The starting design was an 85-residue helical minibinder modelled against a SKP1-like protein from durian (Durio zibethinus).

Target sequence: MLSSKKSRVLKIKTSDNEIFEVEEAVATMSKTIKIMAEDCSGEVIPLNNVHSTIFARVIEWCKKHVDDGEDLEYYKGALKNWDATFFEVDQAVLYHLLTAANSLDIKPLLHQGCQRFVDMINGKTVEEIRQLLHIKNDFTNEEEDETLKKLWSSVMGMNSFILL

Starting binder sequence: MITIEEFKALFDRFLDLLIDYATTNSEEDKKELEEVKEELEEAAKELKDSDDRKEFLYVLMWLNEFIQILSGVLKSLKKKAKKEK

A model of the two together, with the target as the first chain:
């Protein structure tokens, strides 16, 4: 019988059948992976809903954050700059990072990703936002009113189950 | 009187509070979340009738594009926090 070690390597298989070998301390920043590593026979941990390209990004983030950024003020400043650069991605990649962070239960990655999705339109003009949304035609006044009402209800509906 | 930039800043704070409350279930976080929610509702009423209404529309369209993933994220955080208690 061998005890678990932080230095052991976990084998993780993504949805497209790619195998990643990740140090346990890094991989178990994901509570999902931590539970699976504790419960399985220890061979290969399947992630059936995370593609390898996104998982590689998630592990890159985890390696950067596993222990170093919380202890030293200088490195916290450099880590903040690294995080900003990491999230310089298009909306499709951000969507997939959020989905993966949620599925893998990596709370600090979730928090940063949610912050970034709002920040992506900071400093952009109306026309730049139209281009990001791929809007070809403006709405009529009636369409604007209906769309604003629907969108506001949808956006604010997020909090109703949280507040009970 | 409120600007789009001020609305975005309020919404960032709203998201931070949603995430925190989903994990802490703190009454203080809940009260602050409700206060920010009221500020957002008042801001939205002003912006939709302002010269900035088209920009506000596109900001809301942007926010809505991710709404399903954000809702799923918040539900997941709430469930996980209850299991830890």
């Amino acid at each position: 019988m061998l005890s678990s070690k932080k230095s052991r390597v976990l084998k993780i298989k993504t949805s497209d059948n790619e195998i990643f070998e990740v140090e346990e301390a890094v991989a178990t920043m994901s509570k999902t992976i931590k539970i699976m590593a504790e419960d399985c026979s220890g061979e290969v941990i399947p992630l059936n809903n995370v593609h390898s390209t996104i998982f590689a990004r998630v592990i890159e983030w985890c390696k950067k954050h596993v222990d170093d950024g919380e202890d030293l003020e200088y490195y916290k400043g450099a880590l903040k700059n690294w995080d900003a650069t990491f999230f310089e991605v298009d909306q499709a990649v951000l969507y997939h990072l959020l989905t993966a962070a949620n599925s893998l239960d990596i709370k600090p990655l979730l928090h940063q990703g949610c912050q970034r999705f709002v920040d992506m339109i900071n400093g952009k003009t109306v026309e730049e936002i139209r281009q990001l949304l791929h809007i070809k035609n403006d709405f009529t006044n009636e369409e604007e009113d209906e769309t604003l009402k629907k969108l506001w209800s949808s956006v604010m509906g997020m909090n109703s189950f949280i507040l009970l | 009187m409120i600007t789009i930039e001020e609305f975005k800043a309020l919404f960032d704070r709203f998201l931070d509070l949603l995430i925190d409350y989903a994990t802490t279930n703190s009454e203080e976080d809940k009260k602050e979340l409700e206060e920010v929610k009221e500020e957002l509702e008042e801001a939205a009423k002003e912006l939709k009738d302002s010269d900035d209404r088209k920009e506000f529309l596109y900001v809301l369209m942007w926010l809505n594009e991710f709404i399903q993933i954000l809702s799923g994220v918040l539900k997941s955080l709430k469930k996980k926090a209850k299991k830890e208690k």

All structures and binding effects described here were predicted by computer, and none was measured in a laboratory.

Binder helices 1 and 3 formed most of the interface. On helix 1, F11, L15 and I19 lay along the target's H111 to V118 stretch, while L18 and Y21 reached its C-terminal end. Helix 3 began with R53 and K54 paired to acidic target residues, continued through a long, mostly hydrophobic face, and ended near target N102 and D105. Helix 2 contributed less, although its L40 and A44 joined binder F7, F56 and L60 around target W152. Each candidate was compared with the baseline, meaning the best design up to that point.

## Candidate 1: N64F

N64F, midway along helix 3, ranked worse than the starting design and was dropped. The asparagine had rested against target L151 and hydrogen-bonded to S154. The candidate could not be placed reliably, but phenylalanine cannot make that bond and may have been too bulky.

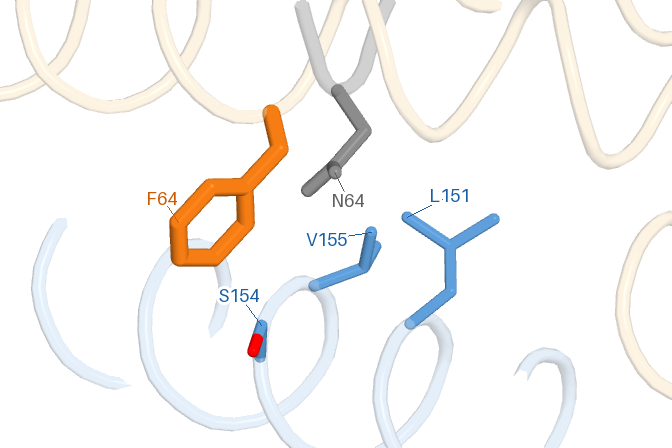
N64F beside target L151, S154 and V155, with the old side chain in gray, the new one in orange and target residues in blue. Dashes in these pictures mark polar contacts in a single prediction; the discussion ignores those that don't recur across predictions.

## Candidate 2: L33N and I69G

Combining L33N in helix 2 with I69G in helix 3 was predicted to impair binding, and neither was kept. L33 had only grazed target L163, whereas I69 had packed against target Y95. No dependable pose emerged. Both substitutions removed hydrophobic surface, and glycine may also have destabilized its helix.

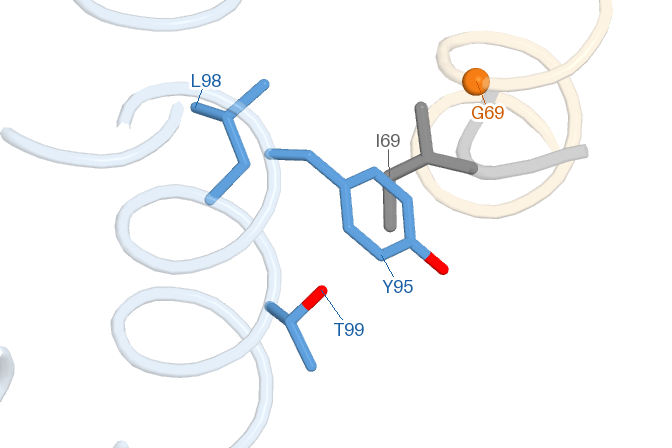
I69G near target Y95, L98 and T99.

## Candidate 3: E55I and L74F

The helix 3 pair E55I and L74F underperformed in silico and was set aside. E55 had contacted target V126, and L74 had fitted against target M158 and I162. Added hydrophobic bulk brought no benefit here, but the new arrangement was too uncertain to show why.

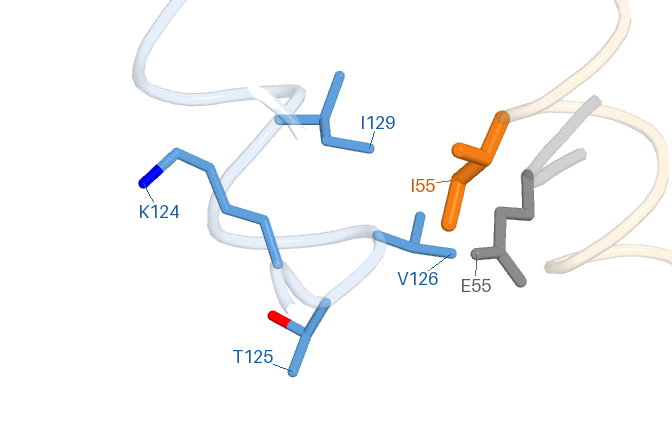
E55I laid onto the baseline pose, with target K124, T125, V126 and I129.

## Candidate 4: E65D and F66Q

With E65D and F66Q in the middle of helix 3, the design ranked worse, leaving the baseline unchanged. E65 had scarcely reached the target, while F66 had sat among target Q91, Y95 and F117. Losing the ring may have mattered, but the substitutions were not separated and the resulting pose was unreliable.

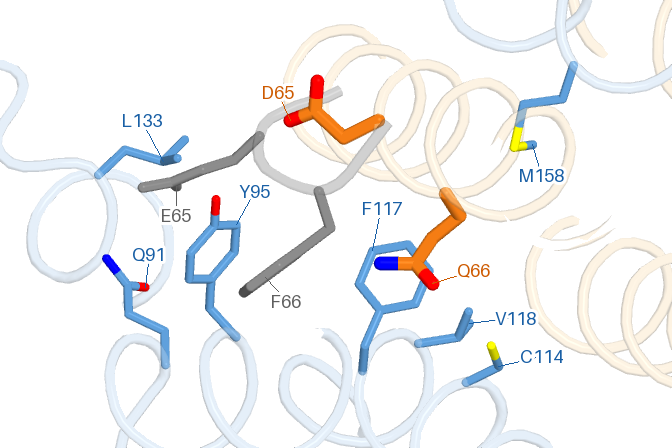
F66Q and E65D laid onto the baseline pose, near target residues including Q91, Y95, F117 and L133.

## Candidate 5: K54R and K80R

K54R and K80R, at opposite ends of helix 3, ranked better and became the baseline. R54 kept the salt bridge to target E144 but lost the one to D138. R80 retained the lysine's bridge to target D105 and its hydrogen bond to the N102 backbone, and also bonded to the N102 side chain. Arginine's broader hydrogen-bonding group may explain the gain, which came even though binder Y58 lost its bonds to target R130 and D138.

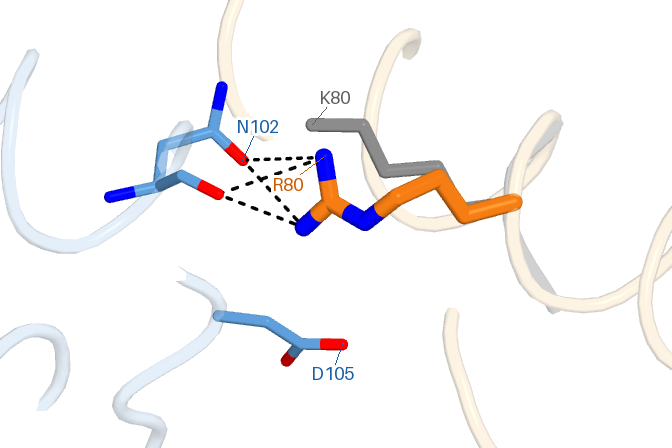
K80R with target N102 and D105, the old binder laid onto the new pose.

## Candidate 6: T23Y and R53K

T23Y in helix 1 and R53K in helix 3 together outperformed the baseline in silico and were carried forward. T23 had hydrogen-bonded to target K107; the longer tyrosine lay against K107 and bonded to target D105. K53 kept the salt bridge to target D145, gave up that to E144 and packed against L148. Either substitution could have supplied the benefit.

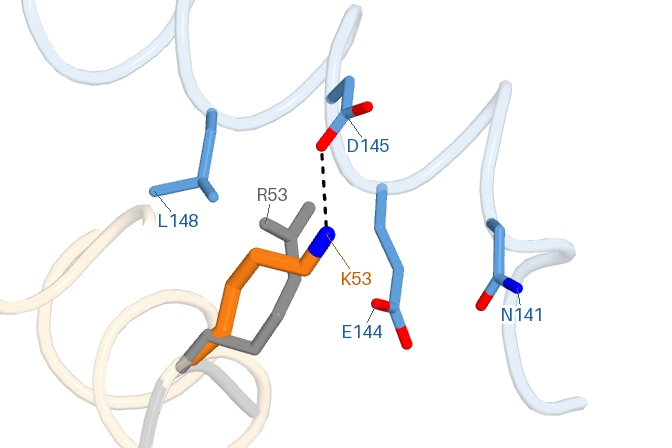
R53K among target N141, E144, D145 and L148.

## Candidate 7: Y58D

On its own, Y58D in helix 3 ranked far worse and was discarded. The tyrosine had nestled among target V126, I129, R130, I135 and F139. The candidate had no trustworthy pose, but a short, charged aspartate was probably a poor substitute for a ring in this largely hydrophobic site.

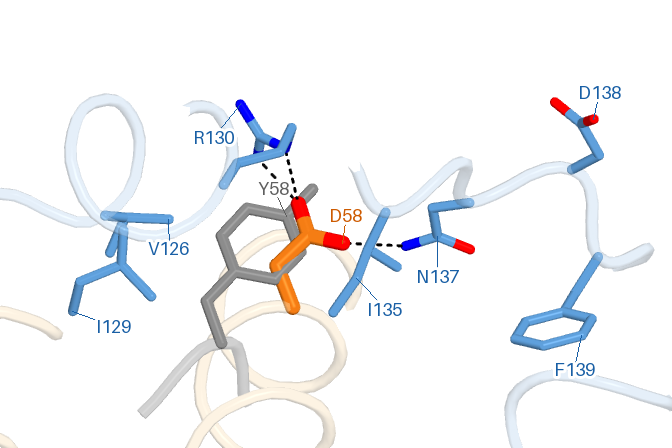
Y58D with target residues including V126, I129, R130, I135 and F139.

## Candidate 8: L57I

The helix 3 substitution L57I ranked far better and entered the baseline. Isoleucine kept the leucine's contacts with target F139, E144 and L148, but not T147. Nearby, binder R54 traded its bridge to target D138, regained in candidate 6, for packing and a backbone hydrogen bond at F139. Branching closer to the backbone may have reseated this end of the helix, though the contacts did not readily explain so large a gain.

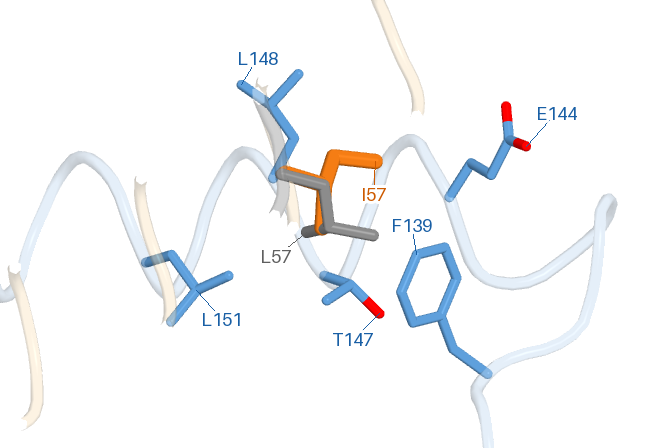
L57I against target F139, E144, T147, L148 and L151.

## Candidate 9: E84D

E84D, near the binder's C terminus, left the ranking essentially unchanged and was not adopted. Neither acid made a persistent target contact, consistent with a position that lay outside the interface in this baseline.

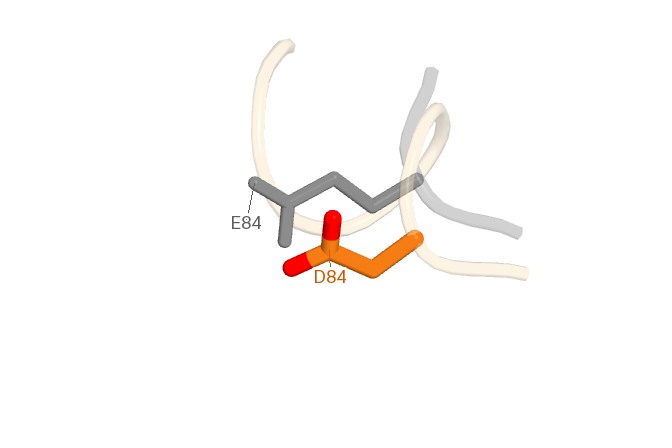
E84D, with no target residue close enough to be drawn.

## Candidate 10: E55D and W62Y

Together, E55D and W62Y in helix 3 were predicted to impair binding, so the baseline stood. D55 stayed against target V126 and added a salt bridge to R130. Y62 kept target I121 and L132 and reached K124 and I129, but lost the tryptophan's contacts with Q91, F117, M120 and L133, including a hydrogen bond to the F117 backbone. Those losses may have outweighed the new bridge.

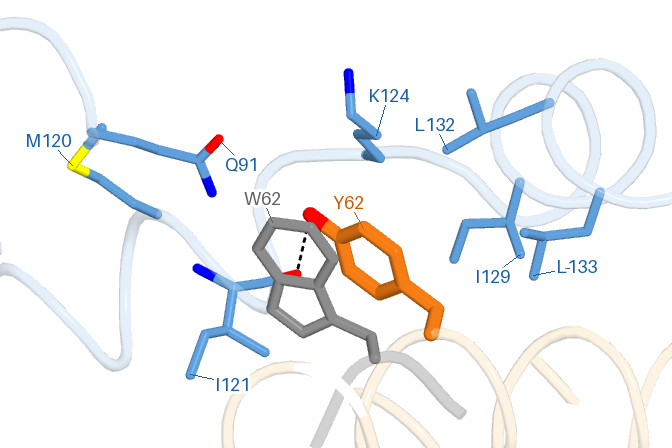
W62Y among target Q91, M120, I121, K124, I129, L132 and L133.

## Candidate 11: M61A

M61A in helix 3 underperformed in silico and was dropped. Methionine had spanned target L133, F139 and L151, whereas alanine reached only L151. Binder R54 also lost its packing against target F139. This hydrophobic patch appeared to need a longer side chain to fill it.

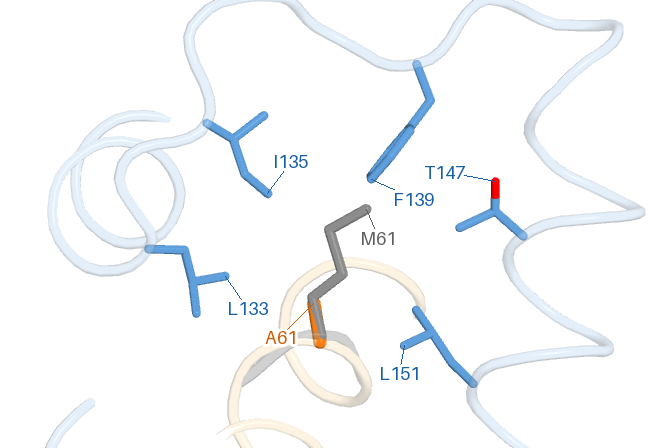
M61A with target L133, I135, F139, T147 and L151.

## Candidate 12: A44Y

A44Y in helix 2 ranked about level with the baseline and was not kept. Tyrosine preserved the alanine's contact with target W152 and extended to L148, while binder E41 gained a hydrogen bond to W152. The extra contacts may have added little because other binder residues already covered this patch.

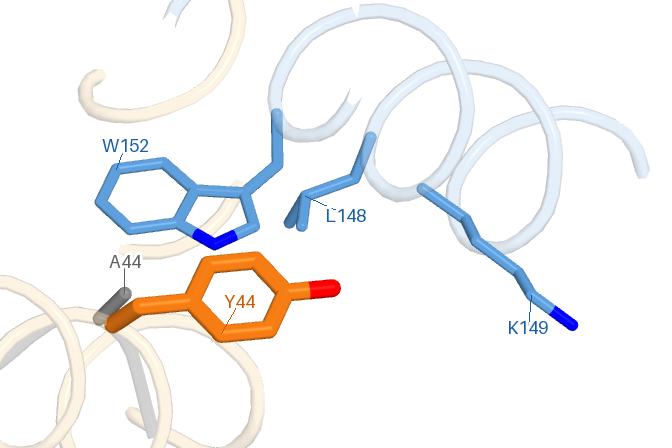
A44Y beside target L148, K149 and W152.

## Candidate 13: R80Y

Introducing R80Y late in helix 3 made the design rank worse, and arginine stayed. In this baseline R80 had hydrogen-bonded to both the backbone and side chain of target N102. Tyrosine found no lasting partner, suggesting that this polar edge suited a flexible, basic side chain better than a rigid ring.

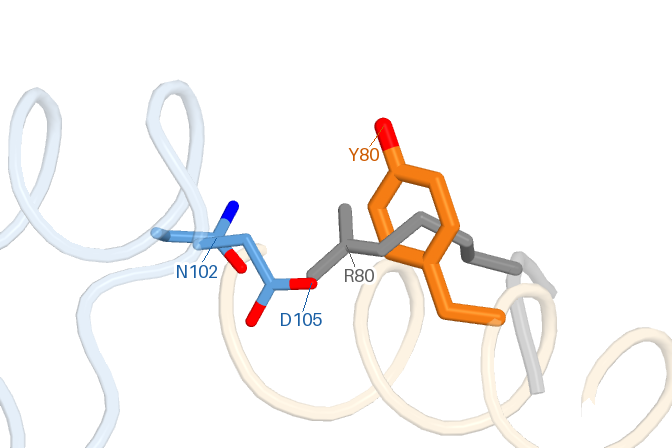
R80Y near target N102 and D105.

## Candidate 14: K8S, N64W and K78Y

K8S in helix 1, with N64W and K78Y in helix 3, was predicted to impair binding severely, and none was retained. K8 had hydrogen-bonded to target N122, N64 to target S154, and K78 to the backbone of target I162. The new complex could not be modelled with confidence. As with N64F, an aromatic ring at position 64 may have crowded the site, though its share of the loss was unknown.

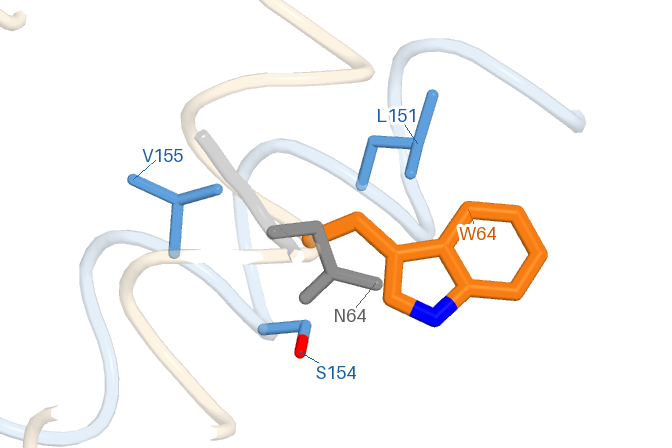
N64W laid onto the baseline pose, with target L151, S154 and V155.

## Candidate 15: D16K, F66N and V73F

D16K in helix 1, with F66N and V73F in helix 3, outperformed the baseline in silico and replaced it. Position 16 left target H111 to lie along Q115 and V118 and form a salt bridge with D119. N66 kept contact with target F117 and gained I121, but gave up L98 and C114. F73 added target Y95, L98 and T99 to the valine's N102 and L110. Its ring may have compensated for the one removed at position 66, although no substitution was tested alone.

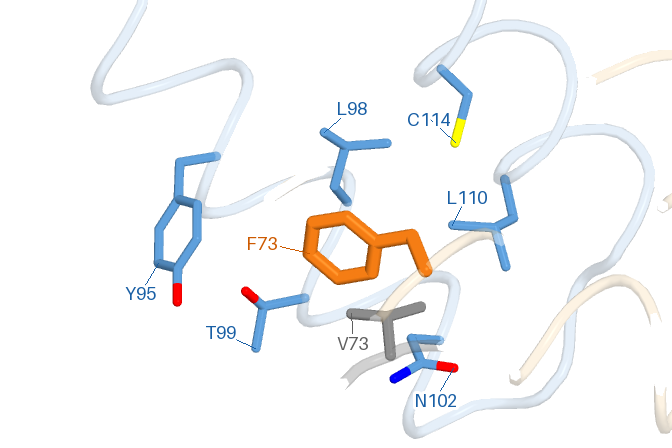
V73F among target Y95, L98, T99, N102, L110 and C114.

## Candidate 16: D20A and E84R

The candidate carrying D20A in helix 1 and E84R in helix 3 ranked far worse and was rejected. D20 had hydrogen-bonded to target H111 and Q115, while alanine merely brushed C114. E84, unengaged in candidate 9, by now formed salt bridges with target K31 and K107; arginine held neither and may have been repelled. Either acid's removal could have driven the drop.

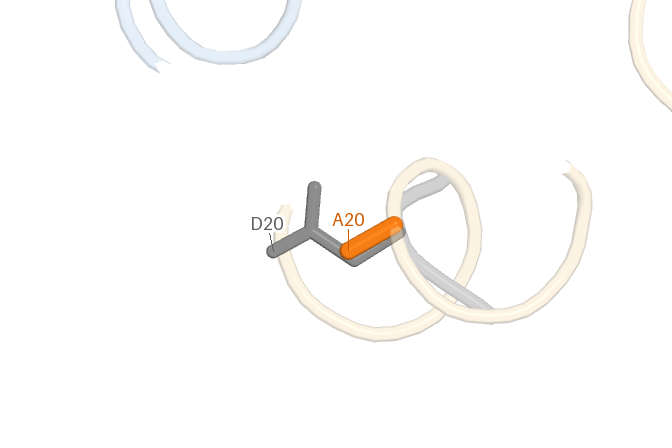
D20A, with the old binder laid onto the new pose and no target residue near enough to be drawn.

## Candidate 17: E34L and A44Y

Pairing E34L with A44Y on helix 2 made no appreciable difference to the ranking, and the baseline was retained. L34 packed against target L163, which the glutamate had hardly reached, and Y44 again covered target L148 and W152. As in candidate 12, more packing from helix 2 brought no predicted advantage.

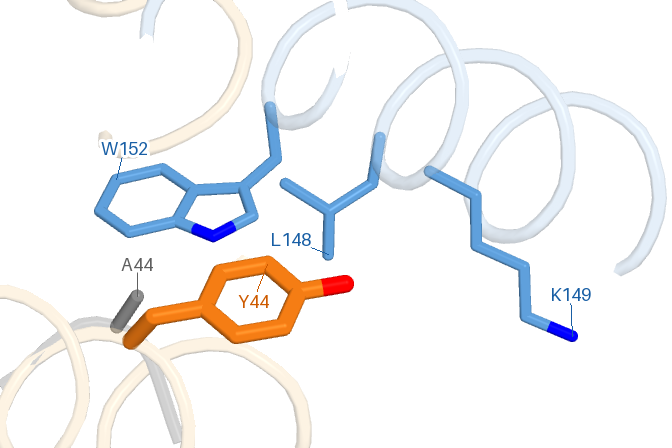
A44Y next to target L148, K149 and W152.

## Candidate 18: K16T and K82V

K16T in helix 1 and K82V in helix 3 ranked on a par with the baseline and were not carried forward. T16 hydrogen-bonded to target Q115 but lacked the lysine's bridge to D119, and V82 lost a marginal contact with target L164. The salt bridge therefore seemed replaceable, perhaps because the new hydrogen bond offset it.

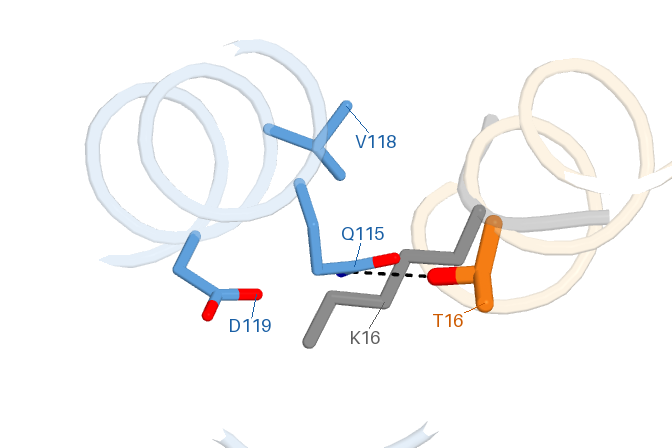
K16T with target Q115, V118 and D119.

## The final design

Candidate 15 was the best overall. It carried D16K, T23Y, R53K, K54R, L57I, F66N, V73F and K80R, ranked far better than the start, and had a confidently predicted interface.

Final binder sequence: MITIEEFKALFDRFLKLLIDYAYTNSEEDKKELEEVKEELEEAAKELKDSDDKREFIYVLMWLNENIQILSGFLKSLKKRAKKEK

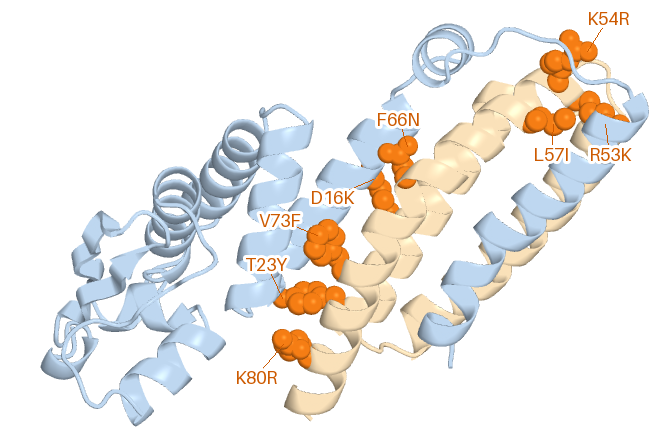
The final complex, with the target in pale blue, the binder in pale orange and side chains that differ from the start as orange spheres.

## What the predictions favored

The predictions favored a closely fitted hydrophobic face on binder helix 3. The clearest evidence came from single substitutions near target F139, which supported isoleucine at 57, tyrosine at 58 and a long nonpolar side chain such as methionine at 61. Large aromatics at 62, by target I129 and L132, and at 73, by target Y95 and L98, were supported only by combined substitutions. Binder F7, F56 and L60 covered target W152 but were never varied.

Around that face, the better designs matched the target's polar groups. They had a small hydrogen-bonding residue at 64 for target S154, basic residues at 53 and 54 for target D138, E144 and D145, and arginine at 80 for target N102 and D105. Tyrosine at 23, against target K107, arrived in a favorable pair. Acids at 20 and 84 were jointly supported, the first facing target H111 and Q115 and the second target K31 and K107. Position 16 accepted lysine or threonine.

The changes to avoid, on these predictions, were aspartate at 58, truncation at 61, aromatic rings at 64 or 80, and removing the acids at 20 and 84 together. Extra hydrophobic contact from binder positions 34 and 44 was tolerated but was not predicted to improve binding.